# Fitting a minibinder to a PqqD family protein

An arginine sits among the valines, leucine and isoleucine of a β-sheet in a PqqD family protein from Sphingobacterium. It offers a binder both a positive charge to pair with and a long side chain to lean against.

Target sequence: MRTLRQDLVLRKVGDDYIMVDPGQGMVDLSKVHTLNETAAWLWENLTGKDVTVERVAGLLCERFEVTQERATSDALALIREFEVAGLFEA

Starting minibinder, 85 residues: SVAAVKELARVAEITLDALDELTATGKLPDDGGMRNLKKLIFSIKVYAEAHPDEMTPEQVQEGLRLMREGLKEHGLDMDEIVAAN

Folding the sequences together gives this model.
């Protein structure tokens, strides 16, 4: 079971969104994460839910005109990016 | 004091909103330097909101100084921005 961290704060900066950990030092920008608009939208729609390939692919199909095969591939990539960025609860 | 920490967070929010408006209307470029400034100010805001009882006066003054200096590097006066809001 994978759930998104609920302690992170999101704000749009330019064409992207940034996420800040309120437990970091005041000016420690090394722990600022950048999400594009799609990733930020997924973040907001996945908060509080079990993050699975099926759920993410379903959201992508609802929002975008994509095939199920393409949505599944994109979902796998997005989940890996979230995992590498440390956005899941431990 | 808690009041000073809340003021730091308020100034940071006002400043971020002003920067977003200036870049959205094309009055300032939304380049890497501007985005770094926005990230810095947002980090200060988030920290102040999370630590209202724990920030020292020195930390509050440092946050204000960093925002003021960053804005000045972009030709902006923090006091004018805050006074307009």
């Amino acid at each position: 079971m994978r759930t998104l961290r609920q302690d992170l704060v999101l704000r749009k900066v330019g064409d992207d969104y940034i996420m800040v950990d309120p437990g970091q030092g005041m000016v420690d920008l090394s722990k600022v994460h950048t999400l594009n608009e799609t990733a930020a939208w997924l973040w907001e729609n996945l908060t509080g839910k079990d993050v699975t390939v099926e759920r993410v692919a379903g959201l992508l199909c609802e929002r975008f005109e994509v095939t199920q095969e393409r949505a599944t591939s994109d979902a796998l990539a997005l989940i890996r990016e979230f995992e590498v960025a440390g956005l899941f609860e431990a | 004091s808690v009041a000073a920490v809340k003021e730091l967070a308020r100034v940071a929010e006002i400043t971020l909103d002003a920067l977003d408006e200036l870049t959205a209307t094309g009055k300032l470029p939304d380049d890497g330097g501007m985005r770094n400034l926005k990230k810095l100010i947002f980090s200060i805001k988030v920290y102040a909101e999370a630590h209202p009882d724990e920030m020292t006066p020195e930390q509050v003054q440092e946050g204000l100084r960093l925002m003021r200096e960053g804005l000045k590097e972009h030709g902006l006066d923090m006091d004018e921005i805050v006074a307009a809001n």

All structures and binding effects described here are model predictions, not experimental findings.

In the starting design, that arginine, target R11, met L16, D17 and D20 on the binder's first helix. The second helix laid F42 and V46 across the target's strands and set L40, I44 and Y47 against the loop around target M26. Each mutant was made from the running best and compared with it.

## L66E

L66E left the ranking about where it was. The leucine, on the binder's third helix, only grazed target V27, and so did the glutamate. Such a marginal contact apparently tolerated a charge. The starting design remained the running best.

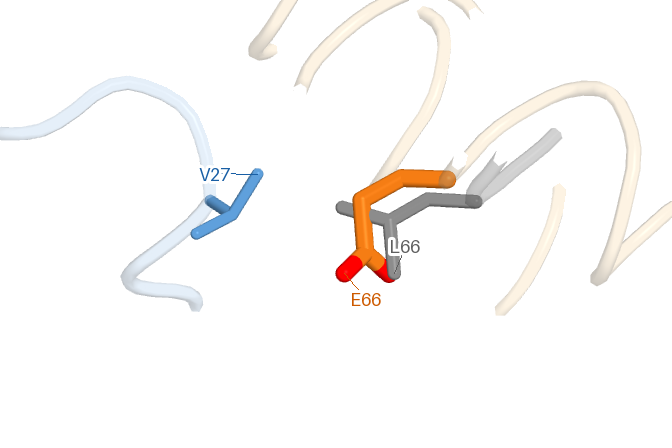
L66E beside target V27, with the old side chain in gray, the new one in orange and the target in blue. These views use one predicted model apiece and draw its polar contacts as dashes; a bond that most other predictions lack is treated as absent in the text.

## R35F/E49D/H51N/L66M

R35F/E49D/H51N/L66M was neither favored nor disfavored by the calculation. On the second helix, F35 kept the arginine's contact with target V13 and added I18, while position 49 still had no steady partner. Binder loop residue N51 hydrogen-bonded to the backbone of target P22, and M66 settled against target M26 and V27. The extra contacts brought no evident benefit, and the set was not kept.

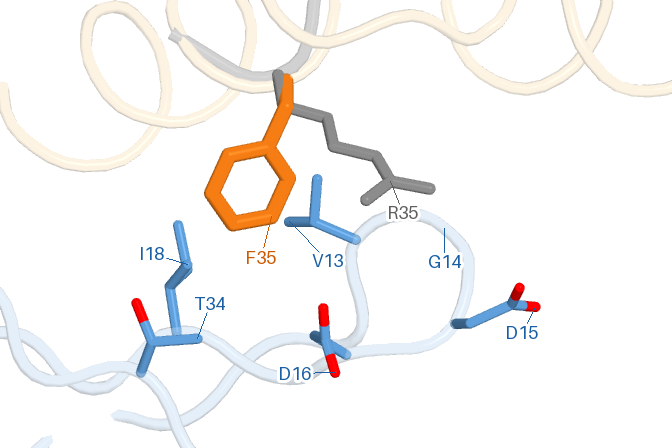
R35F among target V13, D16, I18 and T34.

## T15A/K38F

T15A/K38F was a far better predicted binder and became the running best. On the second helix, K38 had touched target V13, whereas F38 lay against both V13 and R11. Binder R35 also gained a salt bridge to target D16, and K39 reached target V32.

An aromatic ring plausibly suited this patch better than a positive charge next to an arginine. Position 15, on the first helix, had no steady target contact, but alanine favors helices and may have contributed too.

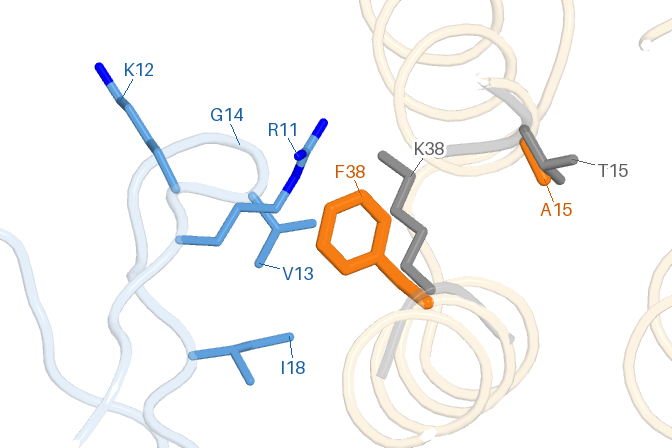
K38F and T15A, shown with target R11, V13 and I18.

## S43A

S43A ranked far lower. The serine, on the second helix, had only brushed target V20, M26, L29 and V32, yet with alanine the binder could not be placed confidently. The lost hydroxyl may have had a polar role, but these light contacts did not explain so large an effect.

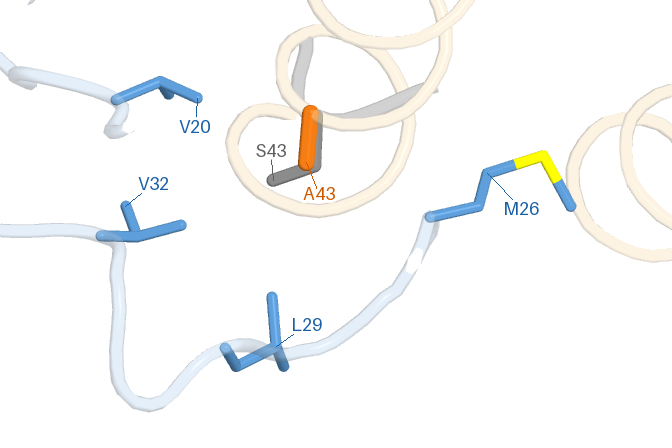
S43A with target V20, M26, L29 and V32.

## P29K

P29K was favored by the calculation and joined the running best. Neither proline nor lysine at this binder loop position made steady contact with the target, so any explanation is indirect, perhaps a change in loop flexibility or overall charge.

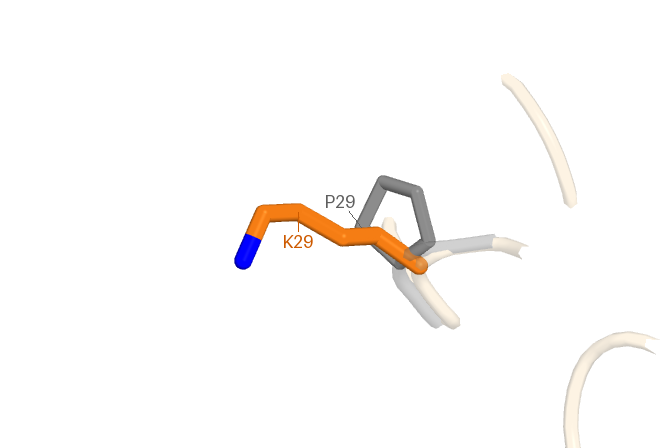
P29K, with no target residue near enough to be drawn.

## L16R/V46F

L16R/V46F was expected to be a much weaker binder. L16 had rested on target R11 and V46 on target V9, V20 and P22, but the mutant yielded no reliable arrangement of the complex. The new arginine may have repelled target R11, or the phenylalanine may have overfilled a valine-sized space.

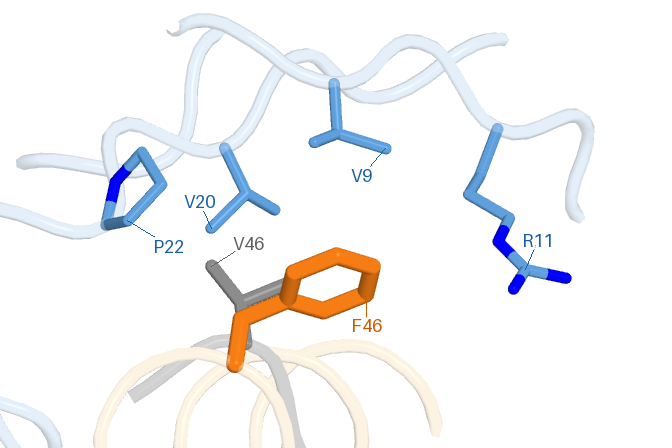
V46F near target V9, R11, V20 and P22.

## R35F/F38H/S43A/H51N

With R35F/F38H/S43A/H51N, the design ranked far lower. F35 traded the salt bridge with target D16 for packing against V13, D16, I18 and T34, and N51 again bonded to the backbone of target P22. However, F38 had covered target R11, V13 and I18 in the running best, and H38 kept only V13. A salt bridge from binder E13 to target R11 also disappeared, as did the contact of L40 with target V27.

S43A had been costly alone and was a likely contributor, although this time the complex could be modelled.

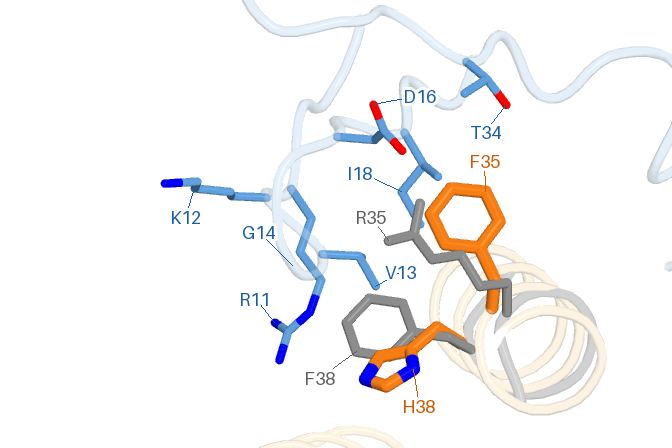
R35F and F38H with target R11, V13, D16, I18 and T34.

## F38D/L40F

F38D/L40F was strongly disfavored by the calculation. D38 formed a salt bridge with target R11 and still touched V13, but lost I18. F40 extended the leucine's contact with target V27 to L29. Meanwhile, binder E13 and D17 lost their bridges to target R11, and R35 its bridge to target D16. The new charge pair seemed a poor exchange for the ring and the existing pairings, though the bulkier F40 could also have hurt.

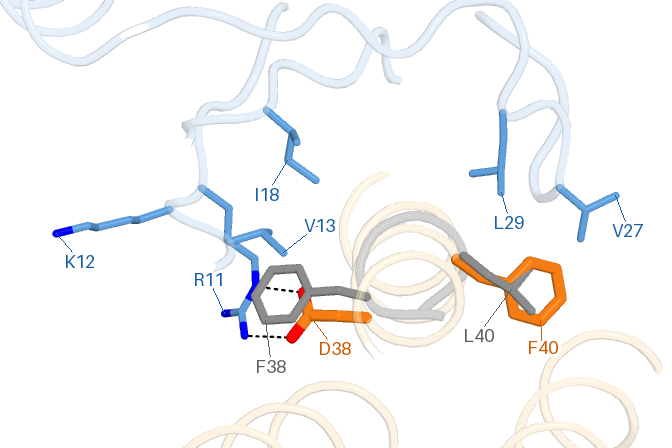
F38D and L40F with target R11, V13, I18, V27 and L29.

## E13I/D17K/R35Q/S43D

E13I/D17K/R35Q/S43D made a far poorer predicted binder, with no dependable placement on the target. It removed two acidic partners of target R11, turning one positive, and took away the arginine paired with target D16. It also put a charge at binder position 43, among hydrophobic target side chains. Any of these could have contributed.

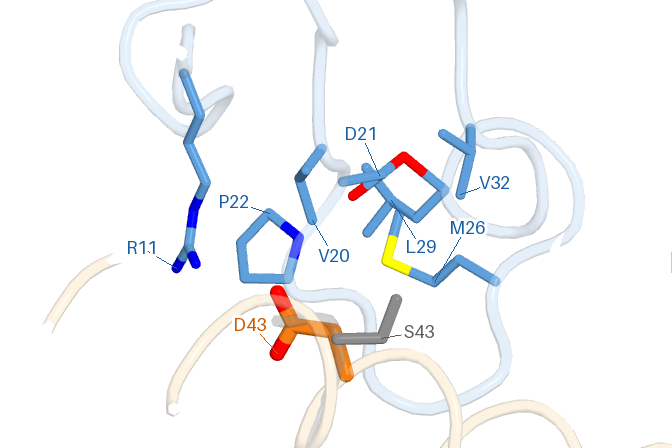
S43D amid target V20, D21, M26, L29 and V32.

## R35M/F38Y/F42E/E49D

The mutant R35M/F38Y/F42E/E49D ranked much lower. F42 had spanned target V9, L10, R11, I18 and V20, whereas E42 gained a salt bridge to R11 but let go of V9 and L10. M35 and Y38 each kept only target V13, and D49 had no steady partner. Placing a carboxylate on a largely hydrophobic surface was probably costly, but its effect was not isolated.

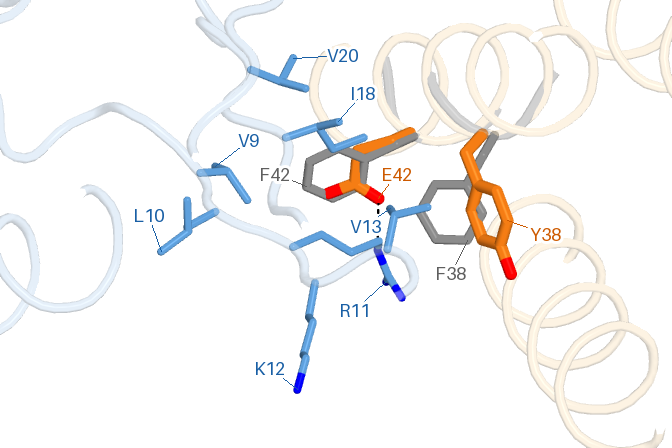
F42E and F38Y over target V9, L10, R11, V13, I18 and V20.

## A84S

A84S made no appreciable difference to the ranking and was not kept. Neither side chain at this position on the binder's fourth helix engaged the target, which fitted the neutral result.

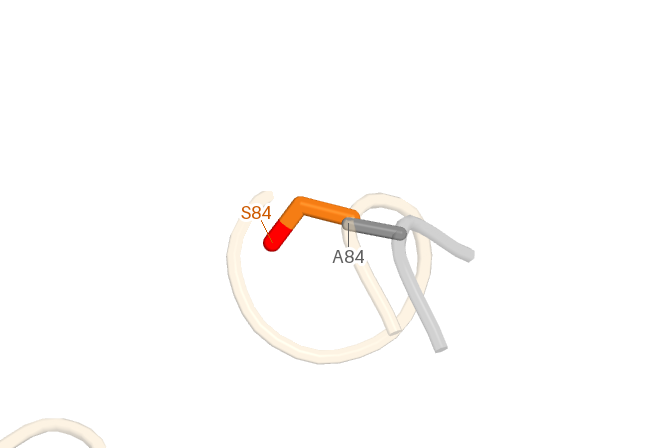
A84S, with no target residue within drawing range.

## D17E/F42Y

For D17E/F42Y, the prediction was much weaker binding. E17 kept the aspartate's charge but lost its salt bridge to target R11. Y42 hydrogen-bonded to the backbone of target V9 and stayed on R11, I18 and V20, but no longer packed against V9 or L10. Binder V46 also lost target V9, and K45 came close to the like-charged target R11. The hydrogen bond apparently did not make up for these disturbances.

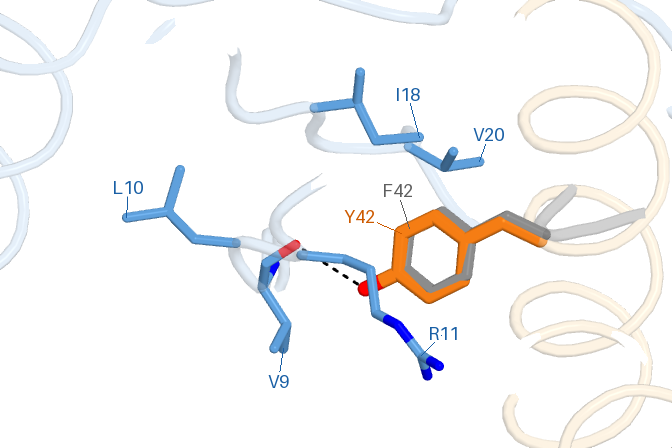
F42Y with target V9, L10, R11, I18 and V20.

## F38V/Q59E

F38V/Q59E was heavily disfavored by the calculation. V38 touched target V13 but lacked the ring's reach to R11 and I18. Position 59, on the third helix, skimmed target M26 before and after. The smaller side chain at 38 seemed the likelier cause, suggesting that hydrophobicity alone was not enough there, although the added charge could not be ruled out.

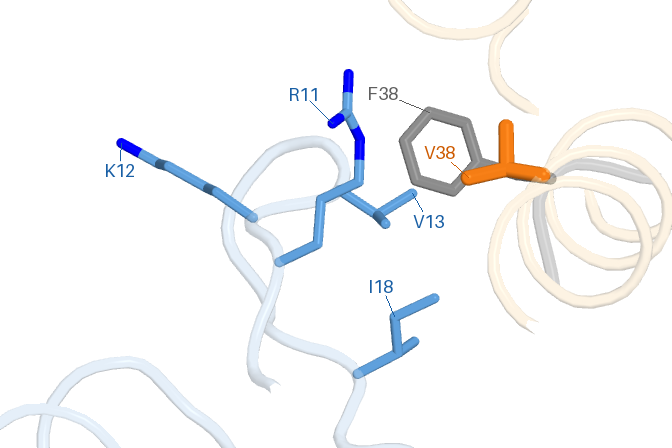
F38V beside target R11, K12, V13 and I18.

## E13D/D17N/D30L/R35F

E13D/D17N/D30L/R35F ranked higher and became the running best. In the binder's loop, D30 had only grazed target G14, whereas L30 packed against V13. F35 spread over target V13, D16, I18 and T34, and L66 gained a firmer contact with target V27.

In exchange, positions 13 and 17 lost their salt bridges to target R11, position 35 lost its bridge to target D16, and F38 withdrew from target R11 and I18. Hydrophobic coverage around target V13 may have outweighed those losses, since exposed salt bridges compete with water. No single mutation could be credited.

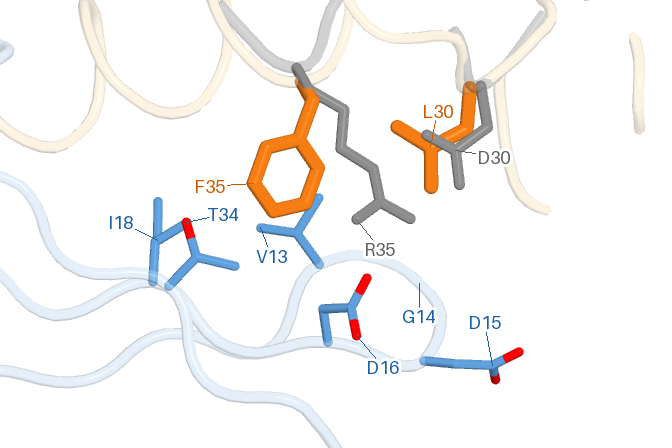
R35F and D30L with target V13, G14, D16, I18 and T34.

## F42Y

On its own, F42Y gave a poorer predicted binder. Tyrosine touched the same target residues as phenylalanine, V9, L10, R11, I18 and V20, so the contacts did not explain the drop. Its hydroxyl may have been awkward to accommodate on this mostly nonpolar patch.

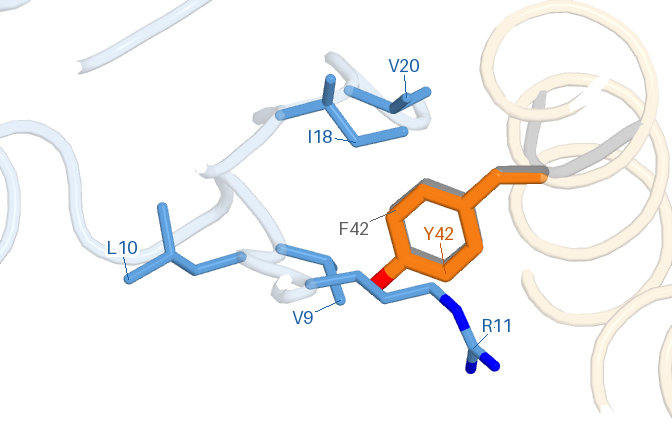
F42Y against target V9, L10, R11, I18 and V20.

## V46F/E62V

V46F/E62V ranked far lower. V46 had fitted against target V9, V20 and P22, and E62, on the third helix, against target M26. The mutant had no trustworthy bound structure. Both mutants containing V46F ended this way, which pointed to crowding at 46, though each carried a second mutation.

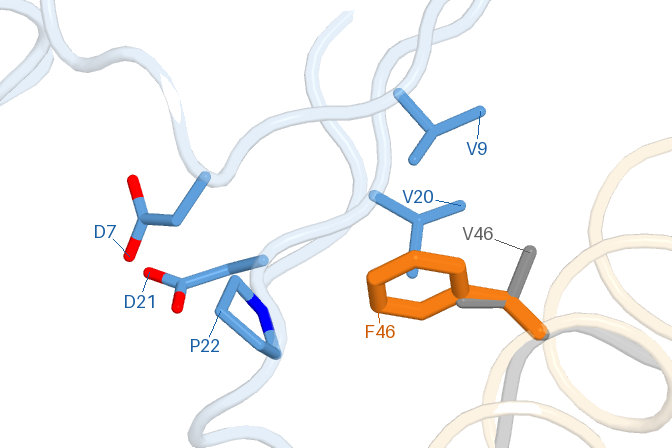
V46F with target D7, V9, V20, D21 and P22.

## The final design

The overall best combined T15A/K38F, P29K and E13D/D17N/D30L/R35F. It ranked far higher than the start, and its interface was predicted with confidence.

Final sequence: SVAAVKELARVADIALNALDELTATGKLKLDGGMFNLFKLIFSIKVYAEAHPDEMTPEQVQEGLRLMREGLKEHGLDMDEIVAAN

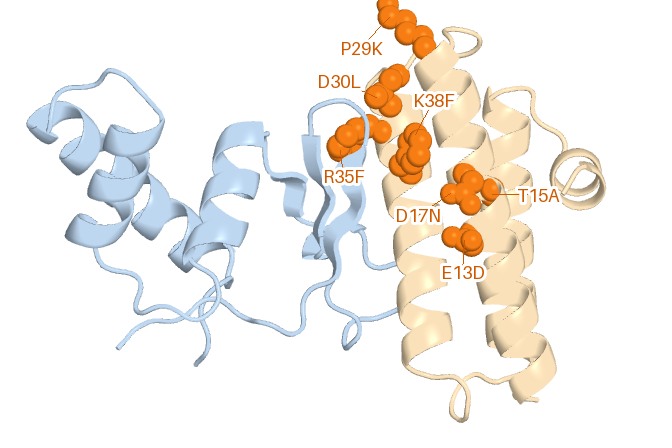
The final complex, with the target in pale blue, the binder in pale orange and side chains that differ from the start as orange spheres.

## What this target wants from a binder

The predictions favored a helix that laid hydrophobic side chains across the target's strands. At its center, binder F42 covered target V9, L10, R11, I18 and V20, with the compact V46 alongside. Around target V13, the preferred design gathered L30, F35 and F38. Every mutant that replaced F38 ranked far lower, although all had other changes, while F35 appeared in neutral, lower-ranked and higher-ranked combinations.

Target R11 retained a hydrophobic neighbor in binder L16 and an acidic partner in D20. Binder L40, I44, Y47, E62 and L66 covered the target loop from Q24 to V27, mostly with nonpolar or aromatic side chains. Nearby, the calculation strongly preferred serine to alanine at binder position 43, despite its faint contacts.

The clearest changes to avoid were removing that serine's hydroxyl and adding one to F42. With less certainty, the predictions also disfavored a bulky ring at 46 and acidic residues at 38, 42 or 43, even where an acid gained a salt bridge to target R11.